Q: One phenylalanine stands out among the lysines of a helix at this site. The protein is the mRNA interferase toxin of a type II toxin-antitoxin system, RelE/StbE family, from Ignavibacteria, and the binder is a nanobody.
Target sequence: MNKLVLSPHFKKAYKKIVRKIPLLQEQIDSSIKLLEKDIYDVKLKTHKLSGELLGCYACSCGYDCRIIFTIEEEDNVQIILLITIGTHDEIY
Starting binder: QVQLQESGGGLVQAGGSLRLSCAASGGTDDLNSMAWFRQAPGKAREFAAGINLLFGSTDYEDSVKGRFTISRDNAKNTMYLQMNSLKPEDTAVYYCAASLSEYVSVPREPRDYDYWGKGTQVTVSS
What does the binder meet there?

A: That phenylalanine is the target's F10. The binder's F55, in CDR2, packs on it and on the target's L6, Y14, D29 and I32, while its neighbour L54 covers L6, Y14 and K15. In CDR3, E102 and V104 pair backbone to backbone with the target strand at L6 and L4, Y103 lies on K3 and V5, and S105 hydrogen-bonds to E36. N32, in CDR1, hydrogen-bonds to K11. Numbering runs sequentially along each chain. Structures and outcomes alike are computed, not measured: each substitution's effect is read from how a structure prediction model rates the interface. Whether any design really binds is unknown.

Q: Start with F55Y/Y103F, which trades aromatics in CDR2 and CDR3. Could it cost the binder some of its grip on the target?

A: Yes, the predicted grip loosens, and the parent stays. F55 packs on a largely greasy patch and Y103 on K3 and V5, but neither replacement is placed with confidence. The hydroxyl that tyrosine adds at 55 may suit that patch poorly, though the pair can't be split.

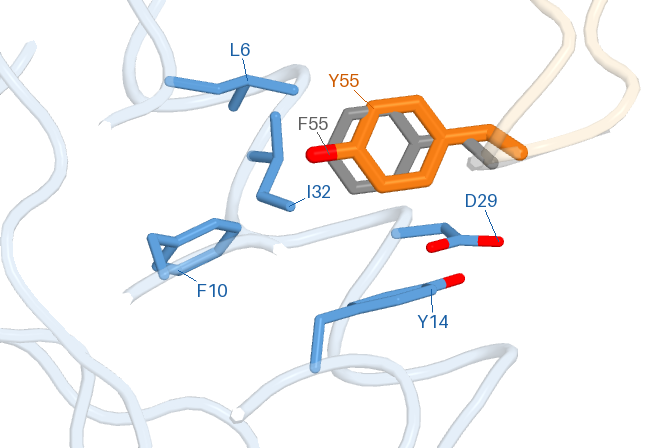
F55Y, with the old side chain gray, the new one orange and target residues L6, F10, Y14, D29 and I32 blue. Each close-up shows one of several predicted models, with close polar atoms joined by dashes; some don't hold up in repeat predictions, and the text doesn't count them.

Q: In terms of binding, is the D30E/L54R variant, changed in CDR1 and CDR2, an improvement or a regression over the parent?

A: A regression, by prediction, so the parent stands. D30 only grazes the target's K11, whereas L54 packs on L6, Y14 and K15. The model settles on no reliable position for E30 or R54. Arginine's positive charge beside K11 and K15 is a plausible problem, but E30 changes too.

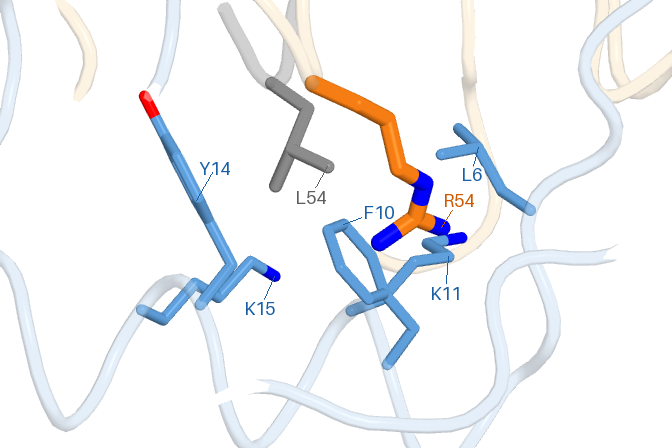
L54R laid onto the earlier design's pose, near target residues L6, F10, K11, Y14 and K15.

Q: Does the Y103G variant, which strips a CDR3 side chain, still hold onto the target as well as before?

A: No, it is predicted to hold on less well, and it is dropped. Y103 rests on the target's K3 and V5. Glycine has no side chain to replace that packing, which probably explains the loss, and its modelled placement is unsure.

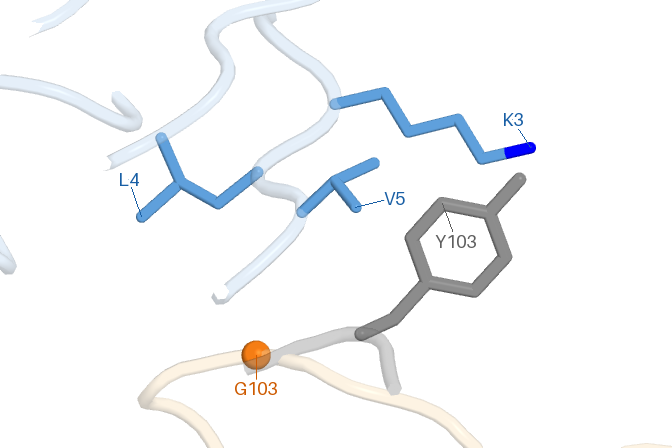
Y103G beside target residues K3, L4 and V5.

Q: Can N32V, in CDR1, be regarded as beneficial for engagement of the target?

A: No, the prediction is that it is detrimental, so N32 remains. The asparagine hydrogen-bonds to the target's K11. Valine's side chain can't form such a bond, a likely reason for the drop, and the model is unsure where V32 sits.

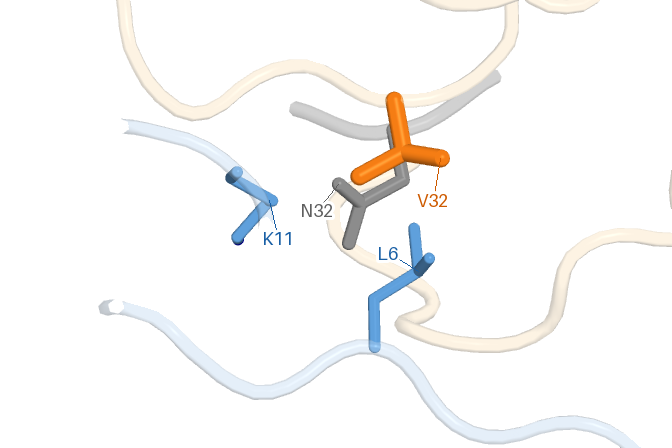
N32V beside target residues L6 and K11.

Q: I'm worried N52H, in CDR2, might wreck binding. Should I be?

A: No, it is predicted to enhance it, and N52H joins the parent. N52 has no steady contact with the target, and H52 only brushes L6. Elsewhere, V104 now also packs on the target's E36. These small changes don't fully explain the gain.

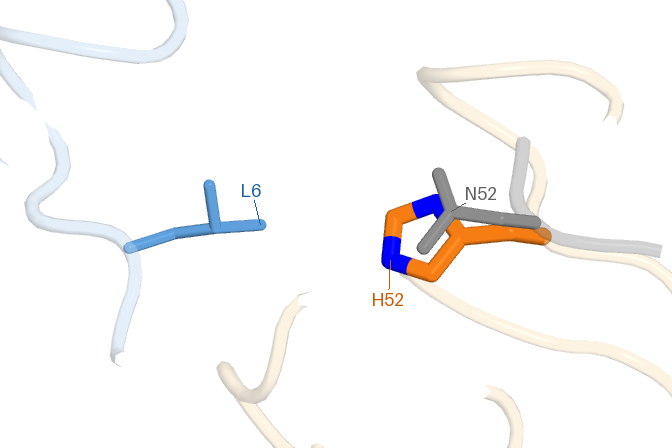
N52H beside target residue L6.

Q: Back in CDR3, could Y103P cost the binder some of its grip on the target?

A: Yes, the modelled grip loosens, and the parent keeps Y103. The tyrosine's packing on K3 and V5 is no longer confidently seen once proline replaces it. Proline is smaller and lacks an aromatic ring, so it probably covers these target residues less well.

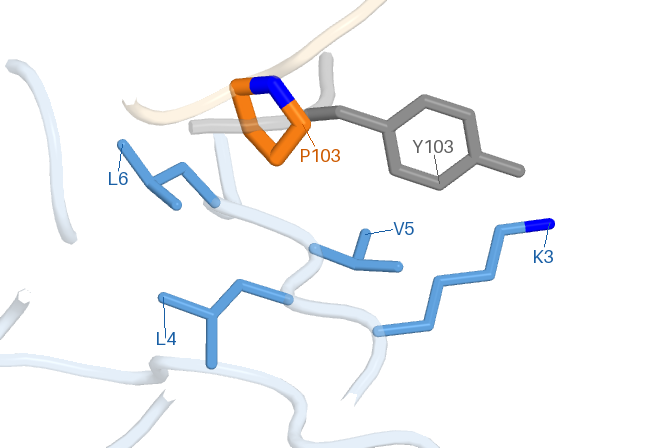
Y103P beside target residues K3, L4, V5 and L6.

Q: In terms of binding, is the D30L/S105Y variant, altered in CDR1 and CDR3, an improvement or a regression over the parent?

A: A regression, and a large one by prediction; neither substitution is kept. D30 lies at the edge of contact with the target's K11, and S105 hydrogen-bonds to E36. Neither new side chain has a dependable position. Tyrosine may be too bulky for serine's place, but the blame can't be divided.

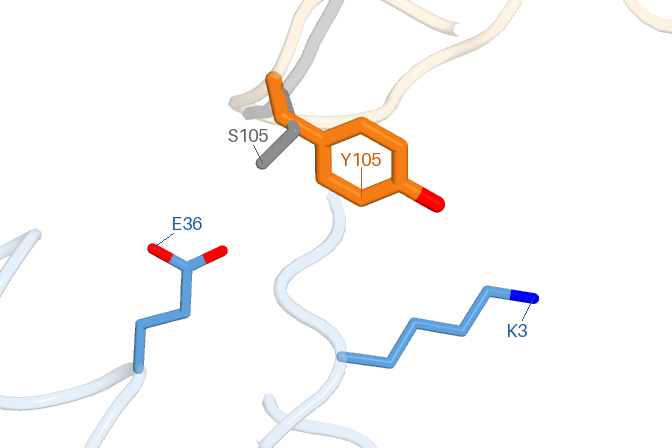
S105Y beside target residues K3 and E36.

Q: Does the E102N/S105T variant, with two CDR3 changes, still hold onto the target as well as before?

A: Yes, and even better, the model predicts, so both substitutions enter the parent. N102 keeps the backbone pairing with L6 that E102 makes, and adds packing on V5. T105 merely skims E36, without serine's hydrogen bond. Losing a negative charge at 102 may help, but the two changes aren't separated.

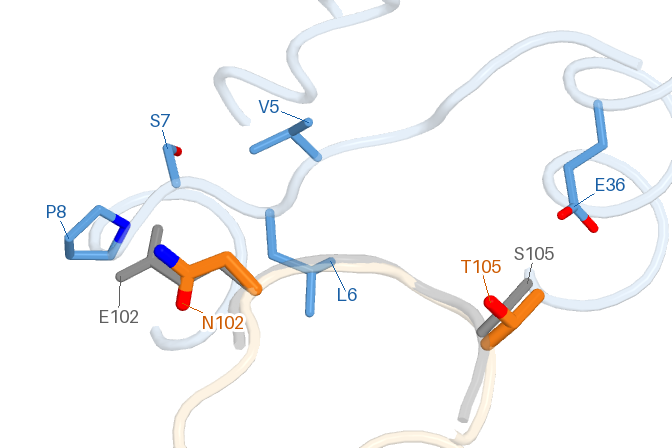
E102N/S105T beside target residues V5, L6, S7, P8 and E36.

Q: Can Y103E be regarded as beneficial for engagement of the target?

A: No, it is predicted to be inconsequential, and the parent is unchanged. Y103 now hydrogen-bonds to K3 as well as packing on K3 and V5. E103 forms a salt bridge with K3 but gives up V5, and V104 loses its backbone bond to L4. The new charge pairing plausibly offsets those losses.

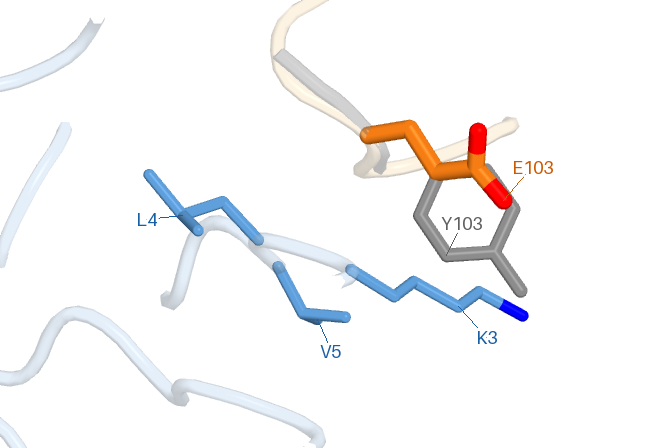
Y103E beside target residues K3, L4 and V5.

Q: I'm worried F55S, in CDR2, might wreck binding. Should I be?

A: Yes, binding is predicted to worsen greatly, so F55 stays. In the current parent it packs on the target's L6, Y14 and I32. Serine is small and polar and can't fill that greasy contact, which probably accounts for the fall. Its pose is uncertain too.

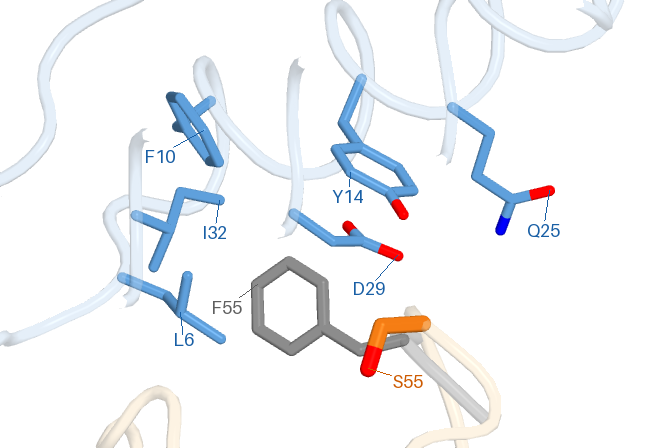
F55S beside target residues L6, F10, Y14, Q25, D29 and I32.

Q: Could N102L, in CDR3, cost the binder some of its grip on the target?

A: No, the grip is expected to stay as before, and the parent keeps N102. Both residues pack on the target's V5 and hold the backbone bond with L6. With the same contacts on each side, an even result makes sense.

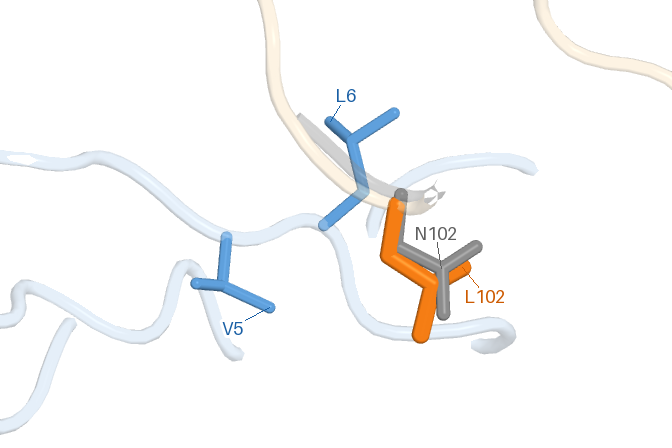
N102L beside target residues V5 and L6.

Q: In terms of binding, is the Y103V/V104A variant, with two smaller CDR3 side chains, an improvement or a regression over the parent?

A: An improvement, the model predicts, and both substitutions are carried forward. V103 touches K3 through L6 only lightly, without tyrosine's hydrogen bond to K3. A104 keeps the backbone bond and packing at L4 but drops L6, I32 and E36. N102 gains a hydrogen bond to K11, while L54 leaves L6. With so much contact lost, the gain isn't clearly explained.

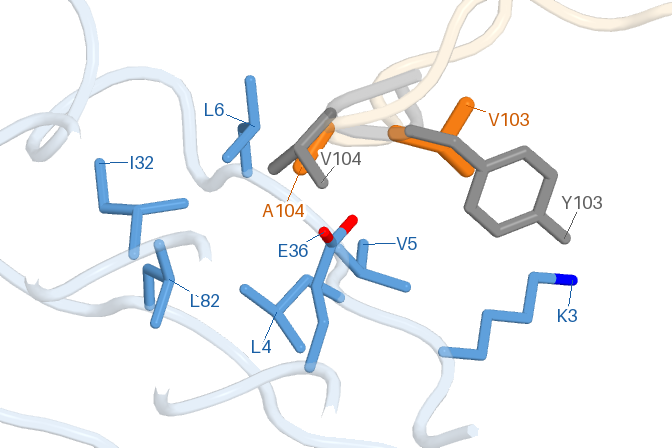
Y103V/V104A beside target residues K3, L4, V5, L6, I32, E36 and L82.

Q: Does the L54F/N102R variant, changed in CDR2 and CDR3, still hold onto the target as well as before?

A: No, it is predicted to hold on far less well, and the parent stands. Yet F54 keeps L54's packing on K11, Y14 and K15 and adds L6. R102 keeps the backbone bond with L6, and its side chain bonds to L6's backbone and packs on L6 and P8. What goes is N102's bond to K11, perhaps because arginine and lysine repel. That alone hardly explains so large a fall.

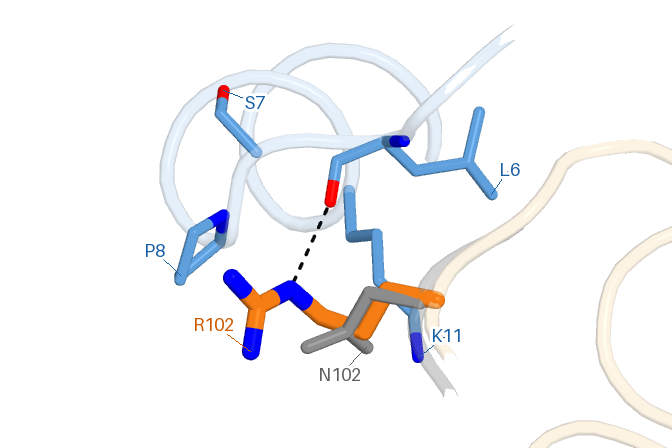
N102R beside target residues L6, S7, P8 and K11.

Q: Can N102K/A104I, both in CDR3, be regarded as beneficial for engagement of the target?

A: No, it is predicted to be detrimental, and neither is adopted. K102 keeps the backbone bond with L6 but loses the one to K11, as might be expected between two positive charges. I104 packs on L4 and L6 but lacks A104's backbone bond to L4. New contacts from the binder's D29 backbone to K11 and from L54 to L6 don't make up for this.

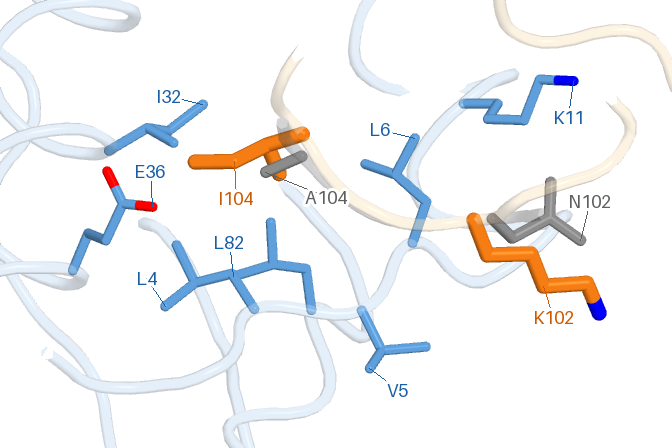
N102K/A104I beside target residues L4, V5, L6, K11, I32, E36 and L82.

Q: I'm worried N32D/L54N, in CDR1 and CDR2, might wreck binding. Should I be?

A: Yes, binding is predicted to worsen greatly, so the parent is kept. N32 now only skirts L6 and K11, while L54 packs on K11, Y14 and K15. Neither replacement is confidently positioned. Swapping greasy leucine for polar asparagine may weaken that packing, though D32 could contribute.

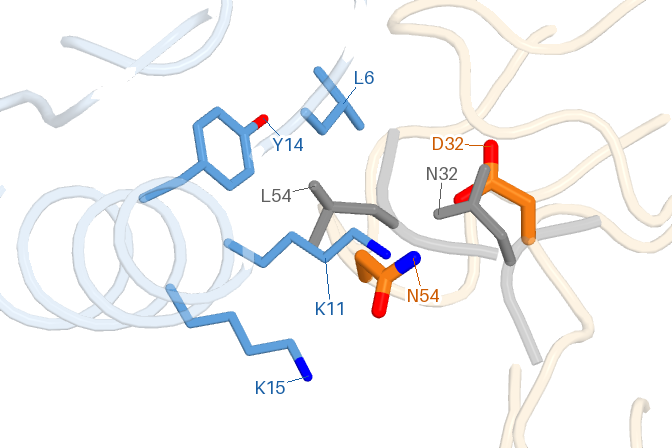
N32D/L54N beside target residues L6, K11, Y14 and K15.

Q: Could N32R cost the binder some of its grip on the target?

A: Yes, the grip is predicted to loosen greatly, and N32 stays. The asparagine lies lightly against L6 and K11. Arginine brings a positive charge close to lysine, a likely source of repulsion, and the model can't fix its position.

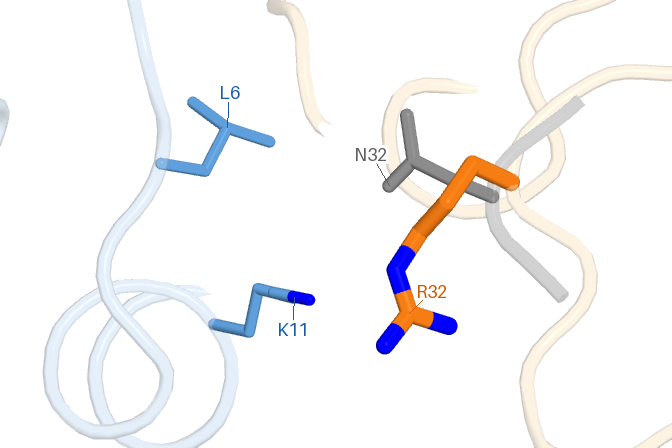
N32R beside target residues L6 and K11.

Q: In terms of binding, is the N32W/V103G variant, changed in CDR1 and CDR3, an improvement or a regression over the parent?

A: Neither; it is predicted to perform on par, so the parent remains. W32 packs on L6, S7 and K11, where N32 makes only light contact. G103 touches just L4 and L6, fewer residues than V103. The backbones of the binder's D29 and L31 now bond to K11, and N102's side chain switches from K11 to L6's backbone. Tryptophan's broad surface may balance what glycine gives up.

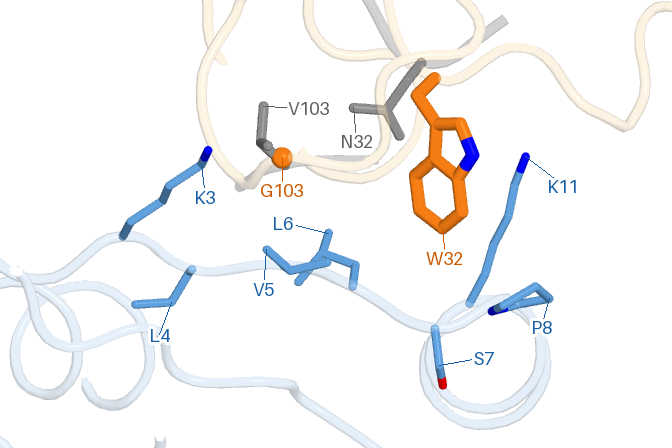
N32W/V103G beside target residues K3, L4, V5, L6, S7, P8 and K11.

Q: Does the N32E/L54H variant, in CDR1 and CDR2, still hold onto the target as well as before?

A: No, the prediction is a much weaker hold, and the parent is retained. L54's packing on K11, Y14 and K15 and N32's faint contact with L6 and K11 both give way to uncertain placements. Histidine is more polar than leucine and may pack less well there, but E32 changes alongside it.

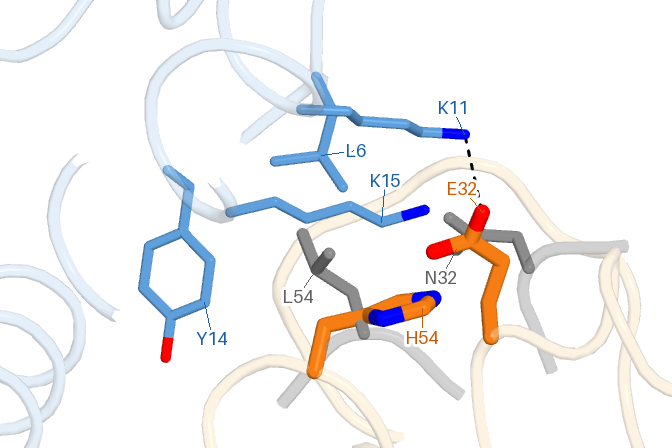
N32E/L54H beside target residues L6, K11, Y14 and K15.

Q: Can L54V/A104Y, in CDR2 and CDR3, be regarded as beneficial for engagement of the target?

A: No, it is predicted to be inconsequential, and the parent doesn't change. V54 still packs on K11 and Y14 but loses K15. Y104 keeps the backbone bond and packing at L4 and adds I32 and E36. The larger tyrosine may make up for the smaller valine.

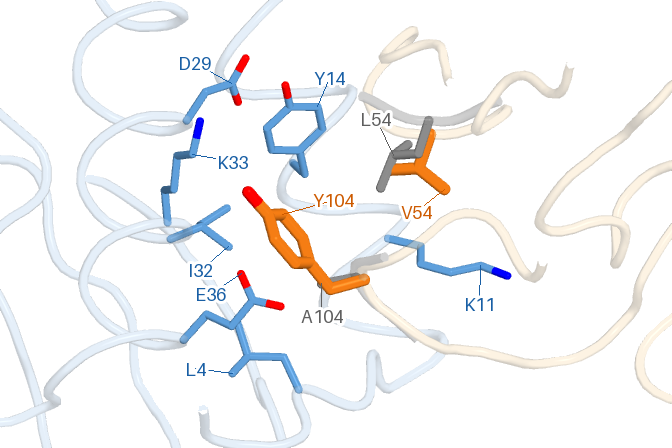
L54V/A104Y beside target residues L4, K11, Y14, D29, I32, K33 and E36.

Q: Which design is the overall best?

A: The parent carrying N52H, E102N, S105T, Y103V and V104A. It is predicted to be far better than the start, with moderate confidence in its interface.
Best design: QVQLQESGGGLVQAGGSLRLSCAASGGTDDLNSMAWFRQAPGKAREFAAGIHLLFGSTDYEDSVKGRFTISRDNAKNTMYLQMNSLKPEDTAVYYCAASLSNVATVPREPRDYDYWGKGTQVTVSS

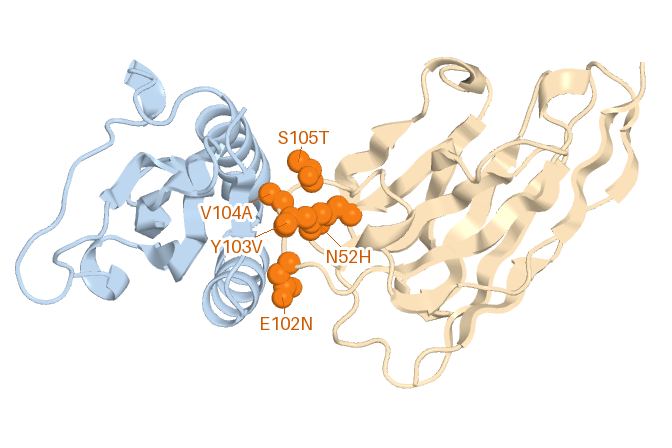
The whole final complex, target pale blue and binder pale orange, with side chains that differ from the start as orange spheres.

Q: So what does this target want from a binder?

A: The predictions favor a greasy CDR2 contact beside a CDR3 that pairs with the target's strand. At 55, keep phenylalanine against L6, Y14 and I32; serine alone is very costly. At 54, leucine looks best. Valine is tolerated alongside A104Y, while polar or charged replacements appear only in losing pairs, so their share is uncertain.

At 102, asparagine or leucine serves, and lysine and arginine are best avoided near K11, though both were tested only in pairs. At 104, alanine keeps the backbone bond to L4. Tyrosine is tolerated in its pair, and isoleucine falls within a losing one.

Position 103 depends on its surroundings: valine arrives in a winning pair and glutamate matches tyrosine, but glycine loses alone and breaks even beside W32. At 32, keep asparagine; valine and arginine each lose alone, and tryptophan holds level in its pair. At 105, a small hydroxyl residue seems safer than tyrosine, again on paired evidence. Histidine at 52 helps on its own, for reasons the contacts leave open.